# Fitting a helical minibinder to TsaE

The target is TsaE, a bacterial protein involved in making the tRNA modification threonylcarbamoyladenosine.

Target sequence: MQLRTSSVDATRALAAALAELVRGGDLLVLAGDLGAGKTAFTQGLGAALGVEGPITSPTFTLARQYDGTRLRLHHLDVYRFDATAEVLDVGLAELLDDDRAVTVIEWGDAILPALPRNLLEVRFTLGEGDDDRDIVLRPIGDSWAARRRALATALDPWSVDGGAIGGAGC

Starting minibinder, 77 residues: MTLEEYAARYPFGINPEELNLEEAVPAFERAMEYWRLLSATGDPRYEEERDRVQDQAQALFRQMARVAKELRRRGQQ

In silico complex, binder last:
């Protein structure tokens, strides 16, 4: 599923729309270069889950937990993970078993083989304009595959459909 | 190791559930390295092997987490 946004606010809005389809126990893996929109997406998602206050990158703390009115948010950044021992030390398997939370892992493609095969991969790349982002969603596993049509409907405003609507408009 | 060396030698026959941490950690790191090499080819002929290696990496990760949790439990007894 290919999507495009033309601003940080659009990326947050896209994340908020996706949040309507998120369930407890879900895992999202965010991939893409520094500054590509991963944290903005997490902020929009967290706000829609009812998290109050700022969501900041956990790069130095590795993992942060936020209580939302809908769901708890486990926010991890594995960019600075130097060894397998750090993945074990953060207690990732225990975080993933929390069925009242959604887990979001920035740079999670670096540890993708270790993750369960039931996740939503969200890949960000820079677009042509400074604020343009290309976003690819890849549902993995039966639970996310079952939501594919609902995802397409909810995210249609940002859909890249053969380039017909891509953020070229106004 | 190179992609060709892994393709010849990668031990799919290992049962992750039988490994202790000293065995499971290096096995997991080899699985991650092989998976990255297979993925970097972009070649669909490797997709089945890549998926198989990914299944092993996940099983090894789960085993490491299980053994670590068990060691904490025993230390409390």
């Amino acid at each position: 599923m290919q999507l495009r946004t033309s601003s940080v606010d659009a990326t947050r809005a896209l994340a908020a729309a996706l949040a309507e389809l998120v369930r407890g126990g879900d895992l999202l893996v965010l991939a893409g270069d520094l500054g590509a929109g991963k944290t903005a997406f997490t902020q929009g998602l967290g706000a829609a889950l009812g998290v109050e206050g700022p969501i900041t990158s956990p790069t130095f703390t590795l993992a942060r937990q936020y209580d939302g009115t809908r769901l708890r948010l486990h926010h991890l950044d594995v960019y600075r993970f130097d060894a397998t021992a750090e993945v074990l030390d953060v207690g990732l398997a225990e975080l993933l078993d929390d069925d009242r939370a959604v887990t979001v892992i920035e740079w999670g493609d670096a540890i993708l083989p270790a993750l369960p095969r039931n996740l939503l991969e969200v890949r960000f790349t820079l677009g042509e304009g400074d604020d343009d982002r290309d976003i690819v969603l890849r549902p993995i596993g039966d639970s996310w595959a079952a939501r594919r049509r609902a995802l397409a409907t909810a995210l249609d405003p940002w859909s890249v459909d053969g380039g017909a609507i891509g953020g070229a408009g106004c | 190791m190179t992609l060709e060396e892994y393709a010849a030698r990668y031990p799919f026959g290992i049962n992750p559930e039988e490994l202790n941490l000293e065995e499971a950690v290096p096995a997991f790191e080899r699985a991650m390295e092989y998976w990255r090499l297979l993925s970097a080819t972009g070649d669909p002929r490797y997709e089945e092997e890549r998926d198989r290696v990914q299944d092993q990496a996940q099983a090894l990760f789960r085993q490491m987490a299980r053994v670590a949790k068990e060691l904490r439990r025993r230390g409390q007894q």

Nothing here has been measured: every structure and every effect on binding is a model's prediction.

The starting design meets TsaE with its second and third helices. The binder's Met32, Trp35, Gln54 and Ala57 gather around target Pro113, while its Phe28, Phe61 and Met64 cover a neighboring surface that includes target Thr84, Val87, Leu88 and Ala114. Binder Asp51 and Asp55 form salt bridges with target Arg117.

Each candidate carries substitutions chosen by a script and is compared with the working design, the best one so far.

## Around target Pro113

Binder Trp35, on helix 2, lies against target Leu112 and Pro113. Does W35V strengthen or weaken the complex?

Prediction: It weakens it. The model cannot place this candidate reliably. Valine probably falls short of a surface that the broad indole ring covers, and Trp35 stays.

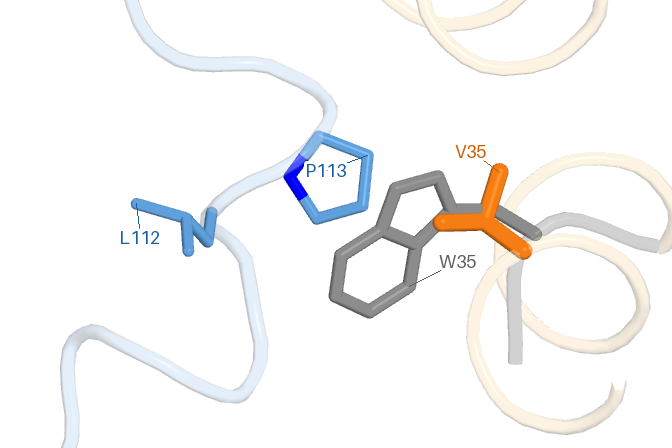
W35V beside target Leu112 and Pro113, with the old side chain gray, the new one orange and target residues blue. Only one of the repeated predictions is pictured each time, with dashes for its possible hydrogen bonds; the text counts only contacts that most of the models share.

Next door, binder Arg36 makes no lasting contact with TsaE. What is the expected effect of R36F?

Prediction: Binding likely improves. Phe36 rests on target Ala110 and Pro113, and binder Gln58 gains a hydrogen bond to the backbone of target Leu115. An aromatic ring seems to suit this nonpolar spot better than a flexible, charged chain. R36F joins the working design.

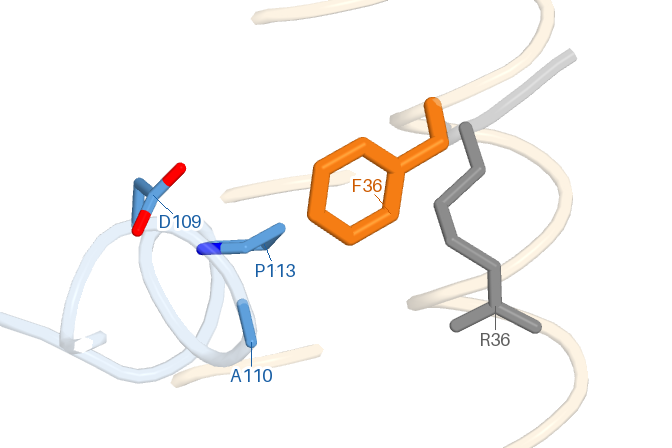
R36F with target Asp109, Ala110 and Pro113.

On helix 3, binder Gln54 touches target Pro113 and Arg117. Will the Q54K candidate bind worse?

Prediction: Yes, far worse. No convincing bound arrangement emerges. Lysine would bring a positive charge close to target Arg117, which may explain the loss. The working design keeps Gln54.

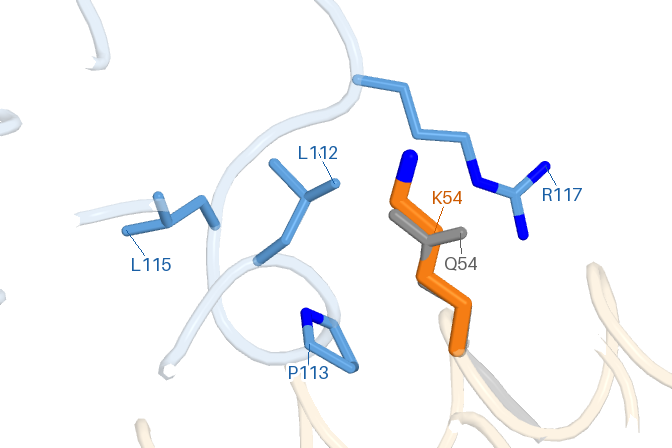
Q54K laid onto the earlier design's pose, near target Leu112, Pro113, Leu115 and Arg117.

Binder Met32 contacts target Ile111 and Pro113, and binder Asp55 pairs with target Arg117. Is the binder improved by M32A/D55E?

Prediction: It appears not; binding worsens sharply. The candidate's position on TsaE is uncertain. Alanine may give up packing, and the longer glutamate may misalign the salt bridge, but the effects cannot be separated. Neither is kept.

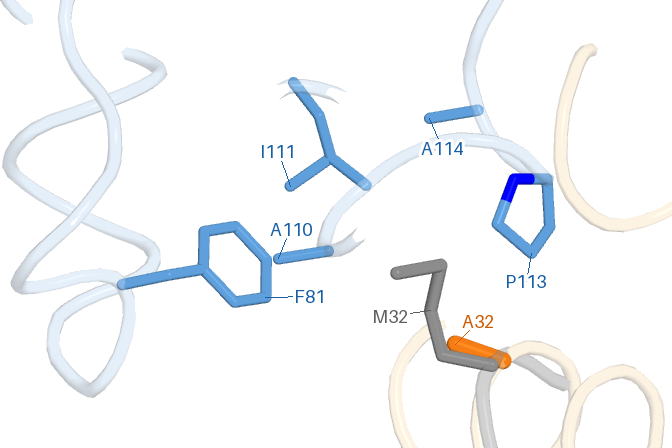
M32A laid onto the earlier design's pose, near target Phe81, Ile111 and Pro113.

## The surface around target Ala114

Binder Phe61 sits among target Val87, Leu92, Ala93 and Ala114. Does F61Y make the complex stronger or weaker?

Prediction: Weaker. The model offers no dependable structure for the complex. Tyrosine adds only a hydroxyl, but burying one among nonpolar side chains is plausibly costly. The substitution is dropped.

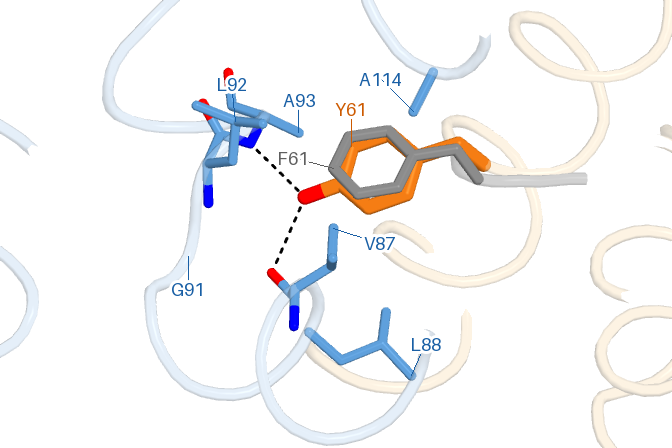
F61Y among target Val87, Leu92, Ala93 and Ala114.

Binder Phe28 leans on target Thr84 and Ala114. How is F28Y expected to compare with the working design?

Prediction: Likely better. Tyr28 touches the same residues, so the contacts do not explain the gain. F28Y is carried forward.

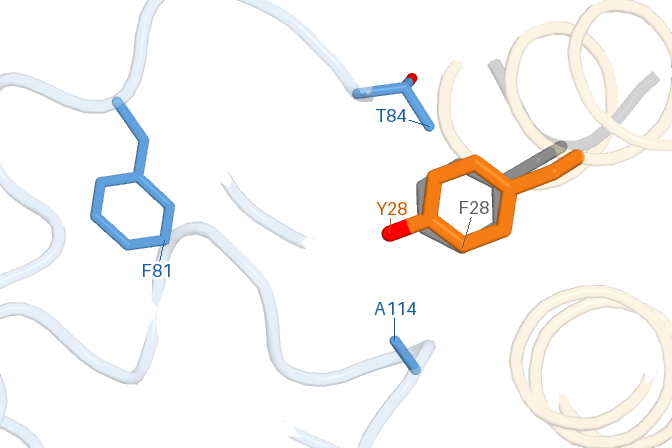
F28Y with target Phe81, Thr84 and Ala114.

## The target-facing side of helix 3

The methyl group of binder Ala57 meets target Pro113. Will A57G bind worse?

Prediction: Yes, much worse. The binder finds no well-defined seat. Glycine removes the methyl and tends to loosen a helix, costs that apparently go unrepaid with the present neighbors. The working design is unchanged.

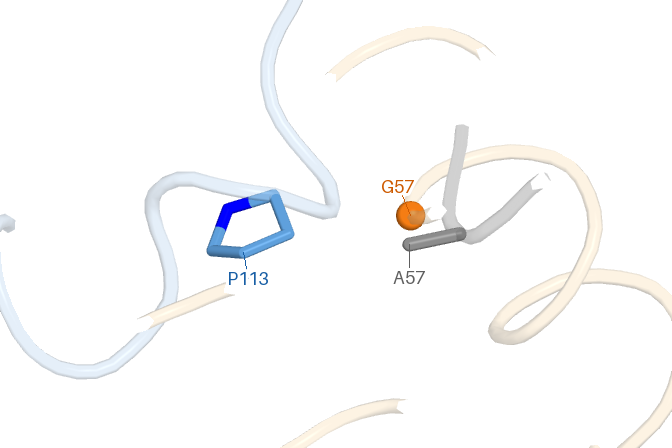
A57G next to target Pro113.

Binder Gln54 lies against target Pro113 and Arg117, and binder Met64 against target Thr84 and Leu88. Does Q54M/M64L improve the binder?

Prediction: Apparently not; binding is far worse. There is no trustworthy complex to inspect. Methionine lacks glutamine's hydrogen-bond donor, and leucine is shorter and more branched than methionine. Either change could be responsible, and both are discarded.

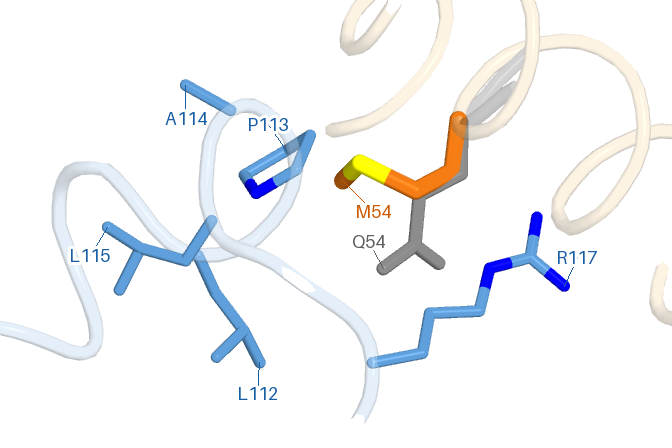
Q54M laid onto the earlier design's pose, near target Leu112, Pro113, Leu115 and Arg117.

Binder Phe36 covers target Ala110 and Pro113, while binder Phe61 covers target Val87, Leu92, Ala93 and Ala114. Does F36I/F61V strengthen or weaken the complex?

Prediction: It weakens it greatly. The model is unsure where this candidate sits. Trading both rings for smaller, branched side chains may leave too much space unfilled, though neither can be blamed alone. The pair is set aside.

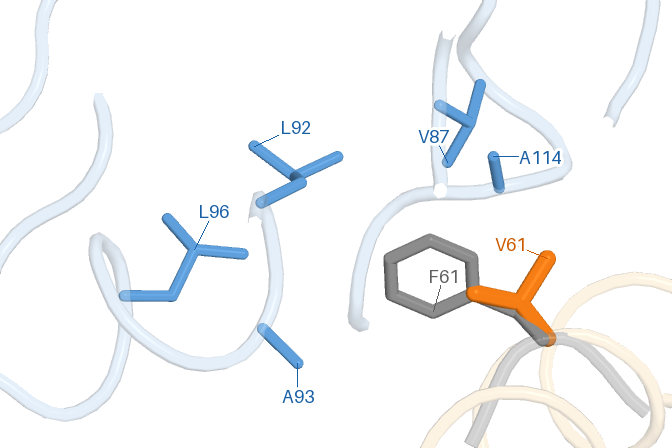
F61V among target Val87, Leu92, Ala93, Leu96 and Ala114.

Binder Ala7, on helix 1, has no regular partner on TsaE, and binder Ala57 touches target Pro113. Binder Gln58 contacts target Ala114 and hydrogen-bonds to the backbone of target Leu115. What should we expect from A7K/A57G/Q58W?

Prediction: Binding is likely much impaired. Lys7 makes no consistent contact, and Gly57 only grazes Pro113. Trp58 reaches target Leu96, Leu115 and Pro116, and its backbone hydrogen-bonds to that of Pro113. Binder Gln54 gains hydrogen bonds to the target backbone, and binder Phe61 picks up target Leu88.

Meanwhile, binder Val25 and Met32 lose target Thr84 and Ile111, respectively. Helix 3 may be gaining contacts at the expense of the overall fit. None of the substitutions is adopted.

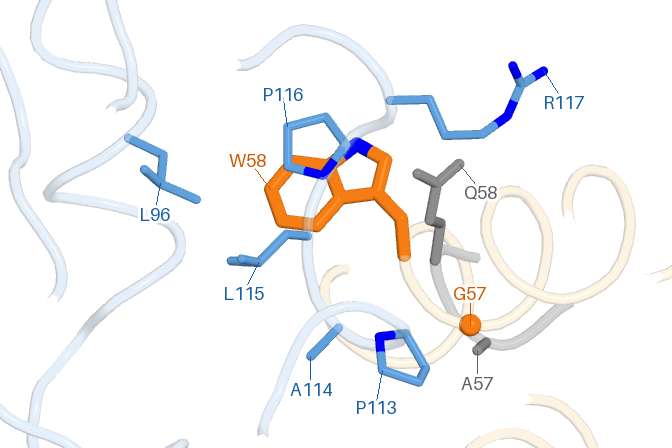
Q58W and A57G with target Leu96, Pro113, Leu115 and Pro116.

Binder Tyr28 touches target Thr84 and Ala114, Ala57 meets target Pro113, and Phe61 fills the patch around target Val87. Will Y28F/A57G/F61V bind worse?

Prediction: No, about equally. Phe28 keeps the same partners, Gly57 brushes target Pro113 and Ala114, and Val61 holds only target Val87 and Ala114. Binder Gln54 gains hydrogen bonds to the backbone of target Leu112 and Leu115. Binder Gln58 trades its bond to Leu115 for a backbone bond to Pro113, and Met32 loses target Ile111.

A57G, so damaging alone, is tolerated here, perhaps because a smaller residue one turn away lets the helix settle differently. With no gain, the working design stands.

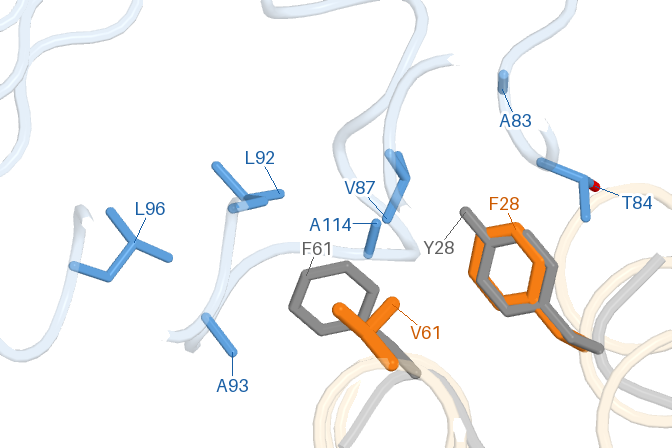
F61V and Y28F with target Thr84, Val87, Leu92, Ala93 and Ala114.

Binder Gln58 still contacts target Ala114 and the backbone of target Leu115. Is the binder improved by Q58W alone?

Prediction: It appears not; binding falls steeply. No reliable placement is found. A likely reason is that tryptophan lacks room beside binder Ala57 and Phe61. This candidate is dropped.

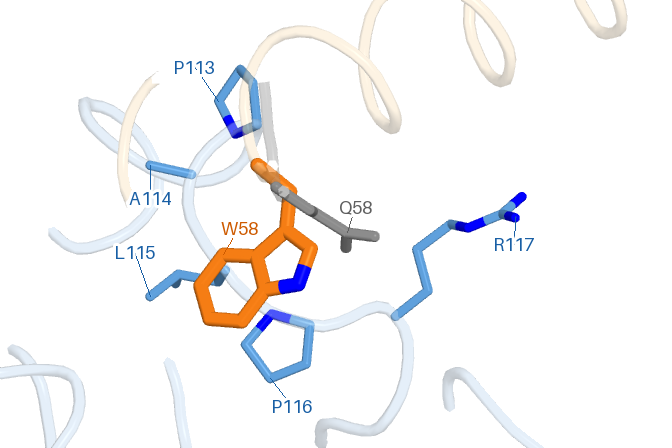
Q58W beside the target stretch from Pro113 to Arg117.

Binder Ala57 meets target Pro113, Gln58 meets target Ala114 and Leu115, and Phe61 meets target Val87, Leu92, Ala93 and Ala114. Does A57G/Q58W/F61V strengthen or weaken the complex?

Prediction: It strengthens it. Trp58 spreads across target Ala93, Leu96, Leu115 and Pro116, Val61 retains target Val87 and Ala114, and Gly57 hardly reaches Pro113. Binder Gln54 now lies against target Leu112 and hydrogen-bonds to the backbone there and at Leu115. Binder Met32 loses target Ile111, and binder Lys69 loses a salt bridge to target Glu94.

The substitutions appear to cooperate, with the smaller residues making room for tryptophan, which takes over the Ala93 contact from phenylalanine. All three enter the working design.

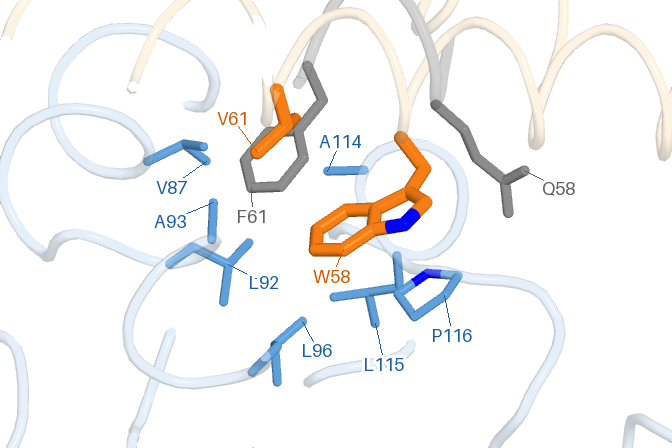
Q58W and F61V with target Val87, Ala93, Leu96, Ala114, Leu115 and Pro116.

## Target Thr84 and the backbone near Leu112

Binder Glu29 hydrogen-bonds to target Thr84. What is the expected outcome of E29T?

Prediction: Binding is likely impaired. Thr29 makes only glancing contact with Thr84. Threonine can form hydrogen bonds but is probably too short to make this one, so Glu29 stays.

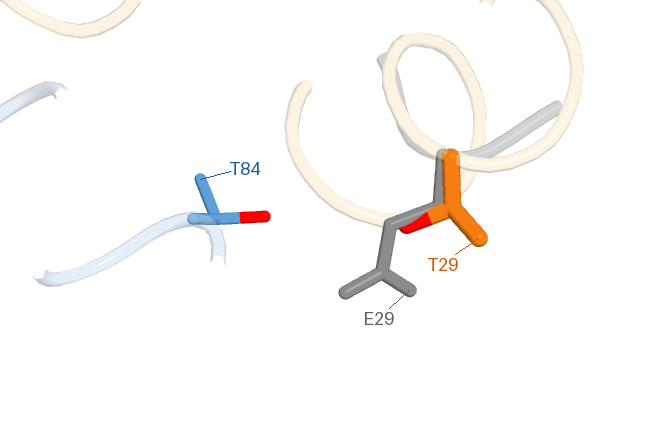
E29T beside target Thr84.

Binder Tyr28 rests on target Thr84 and Ala114. Binder Gln54 contacts target Leu112, Pro113 and Arg117 and hydrogen-bonds to the backbone of target Leu112 and Leu115. Will Y28F/Q54W bind worse?

Prediction: No, better. Phe28 has the same partners as tyrosine. Trp54 preserves glutamine's contacts and hydrogen bonds and also reaches target Ile140. Binder Trp58 gains a backbone hydrogen bond with target Pro113, while binder Asp51 loses one to target Arg117.

An indole offers a hydrogen-bond donor on a large nonpolar surface, which could explain the gain, although no candidate tests Q54W alone. Both substitutions are kept.

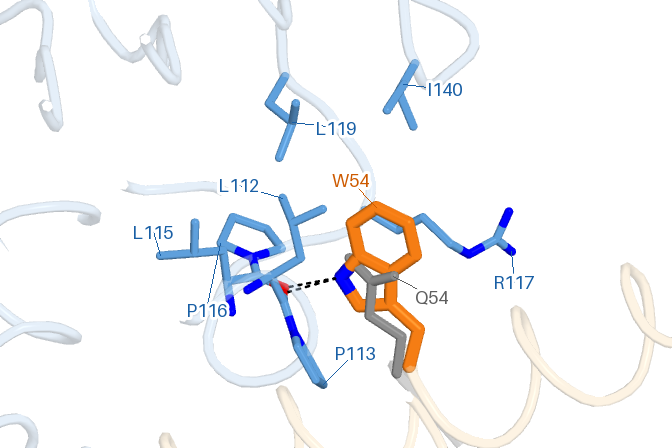
Q54W with target Leu112, Pro113, Leu115, Arg117 and Ile140.

## The whole interface

The best design carries R36F/Q54W/A57G/Q58W/F61V, with position 28 back at phenylalanine. It is predicted to bind far better than the starting design, and its interface is modelled with confidence.

Final sequence: MTLEEYAARYPFGINPEELNLEEAVPAFERAMEYWFLLSATGDPRYEEERDRVWDQGWALVRQMARVAKELRRRGQQ

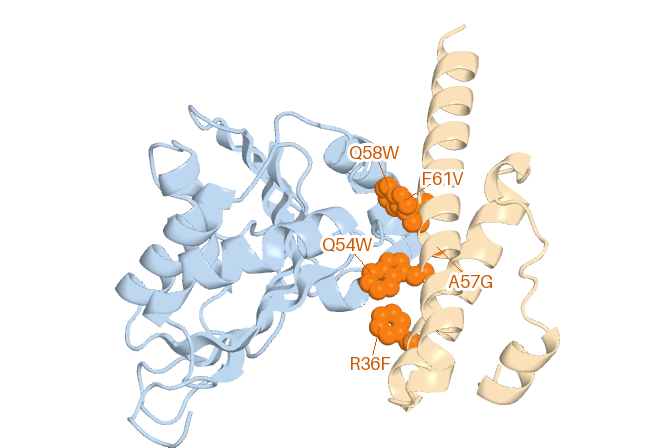
The final complex, with the target pale blue, the binder pale orange and side chains that differ from the start as orange spheres.

The predictions favor large nonpolar side chains around target Pro113, supplied by binder Met32, Trp35, Phe36 and Trp54. Binder position 54 seems best served by an uncharged hydrogen-bond donor facing the target backbone. They also favor an aromatic ring at binder position 28, the reach of Glu29 toward target Thr84, and retaining the acidic Asp51 and Asp55 beside target Arg117, though neither aspartate is tested alone.

The predictions disfavor shrinking binder Trp35 or Glu29, placing lysine at position 54 or adding a hydroxyl to Phe61. Binder positions 57, 58 and 61 are best treated as a unit: Gly57 and Trp58 each do badly alone, yet together with Val61 they give a better predicted fit to TsaE.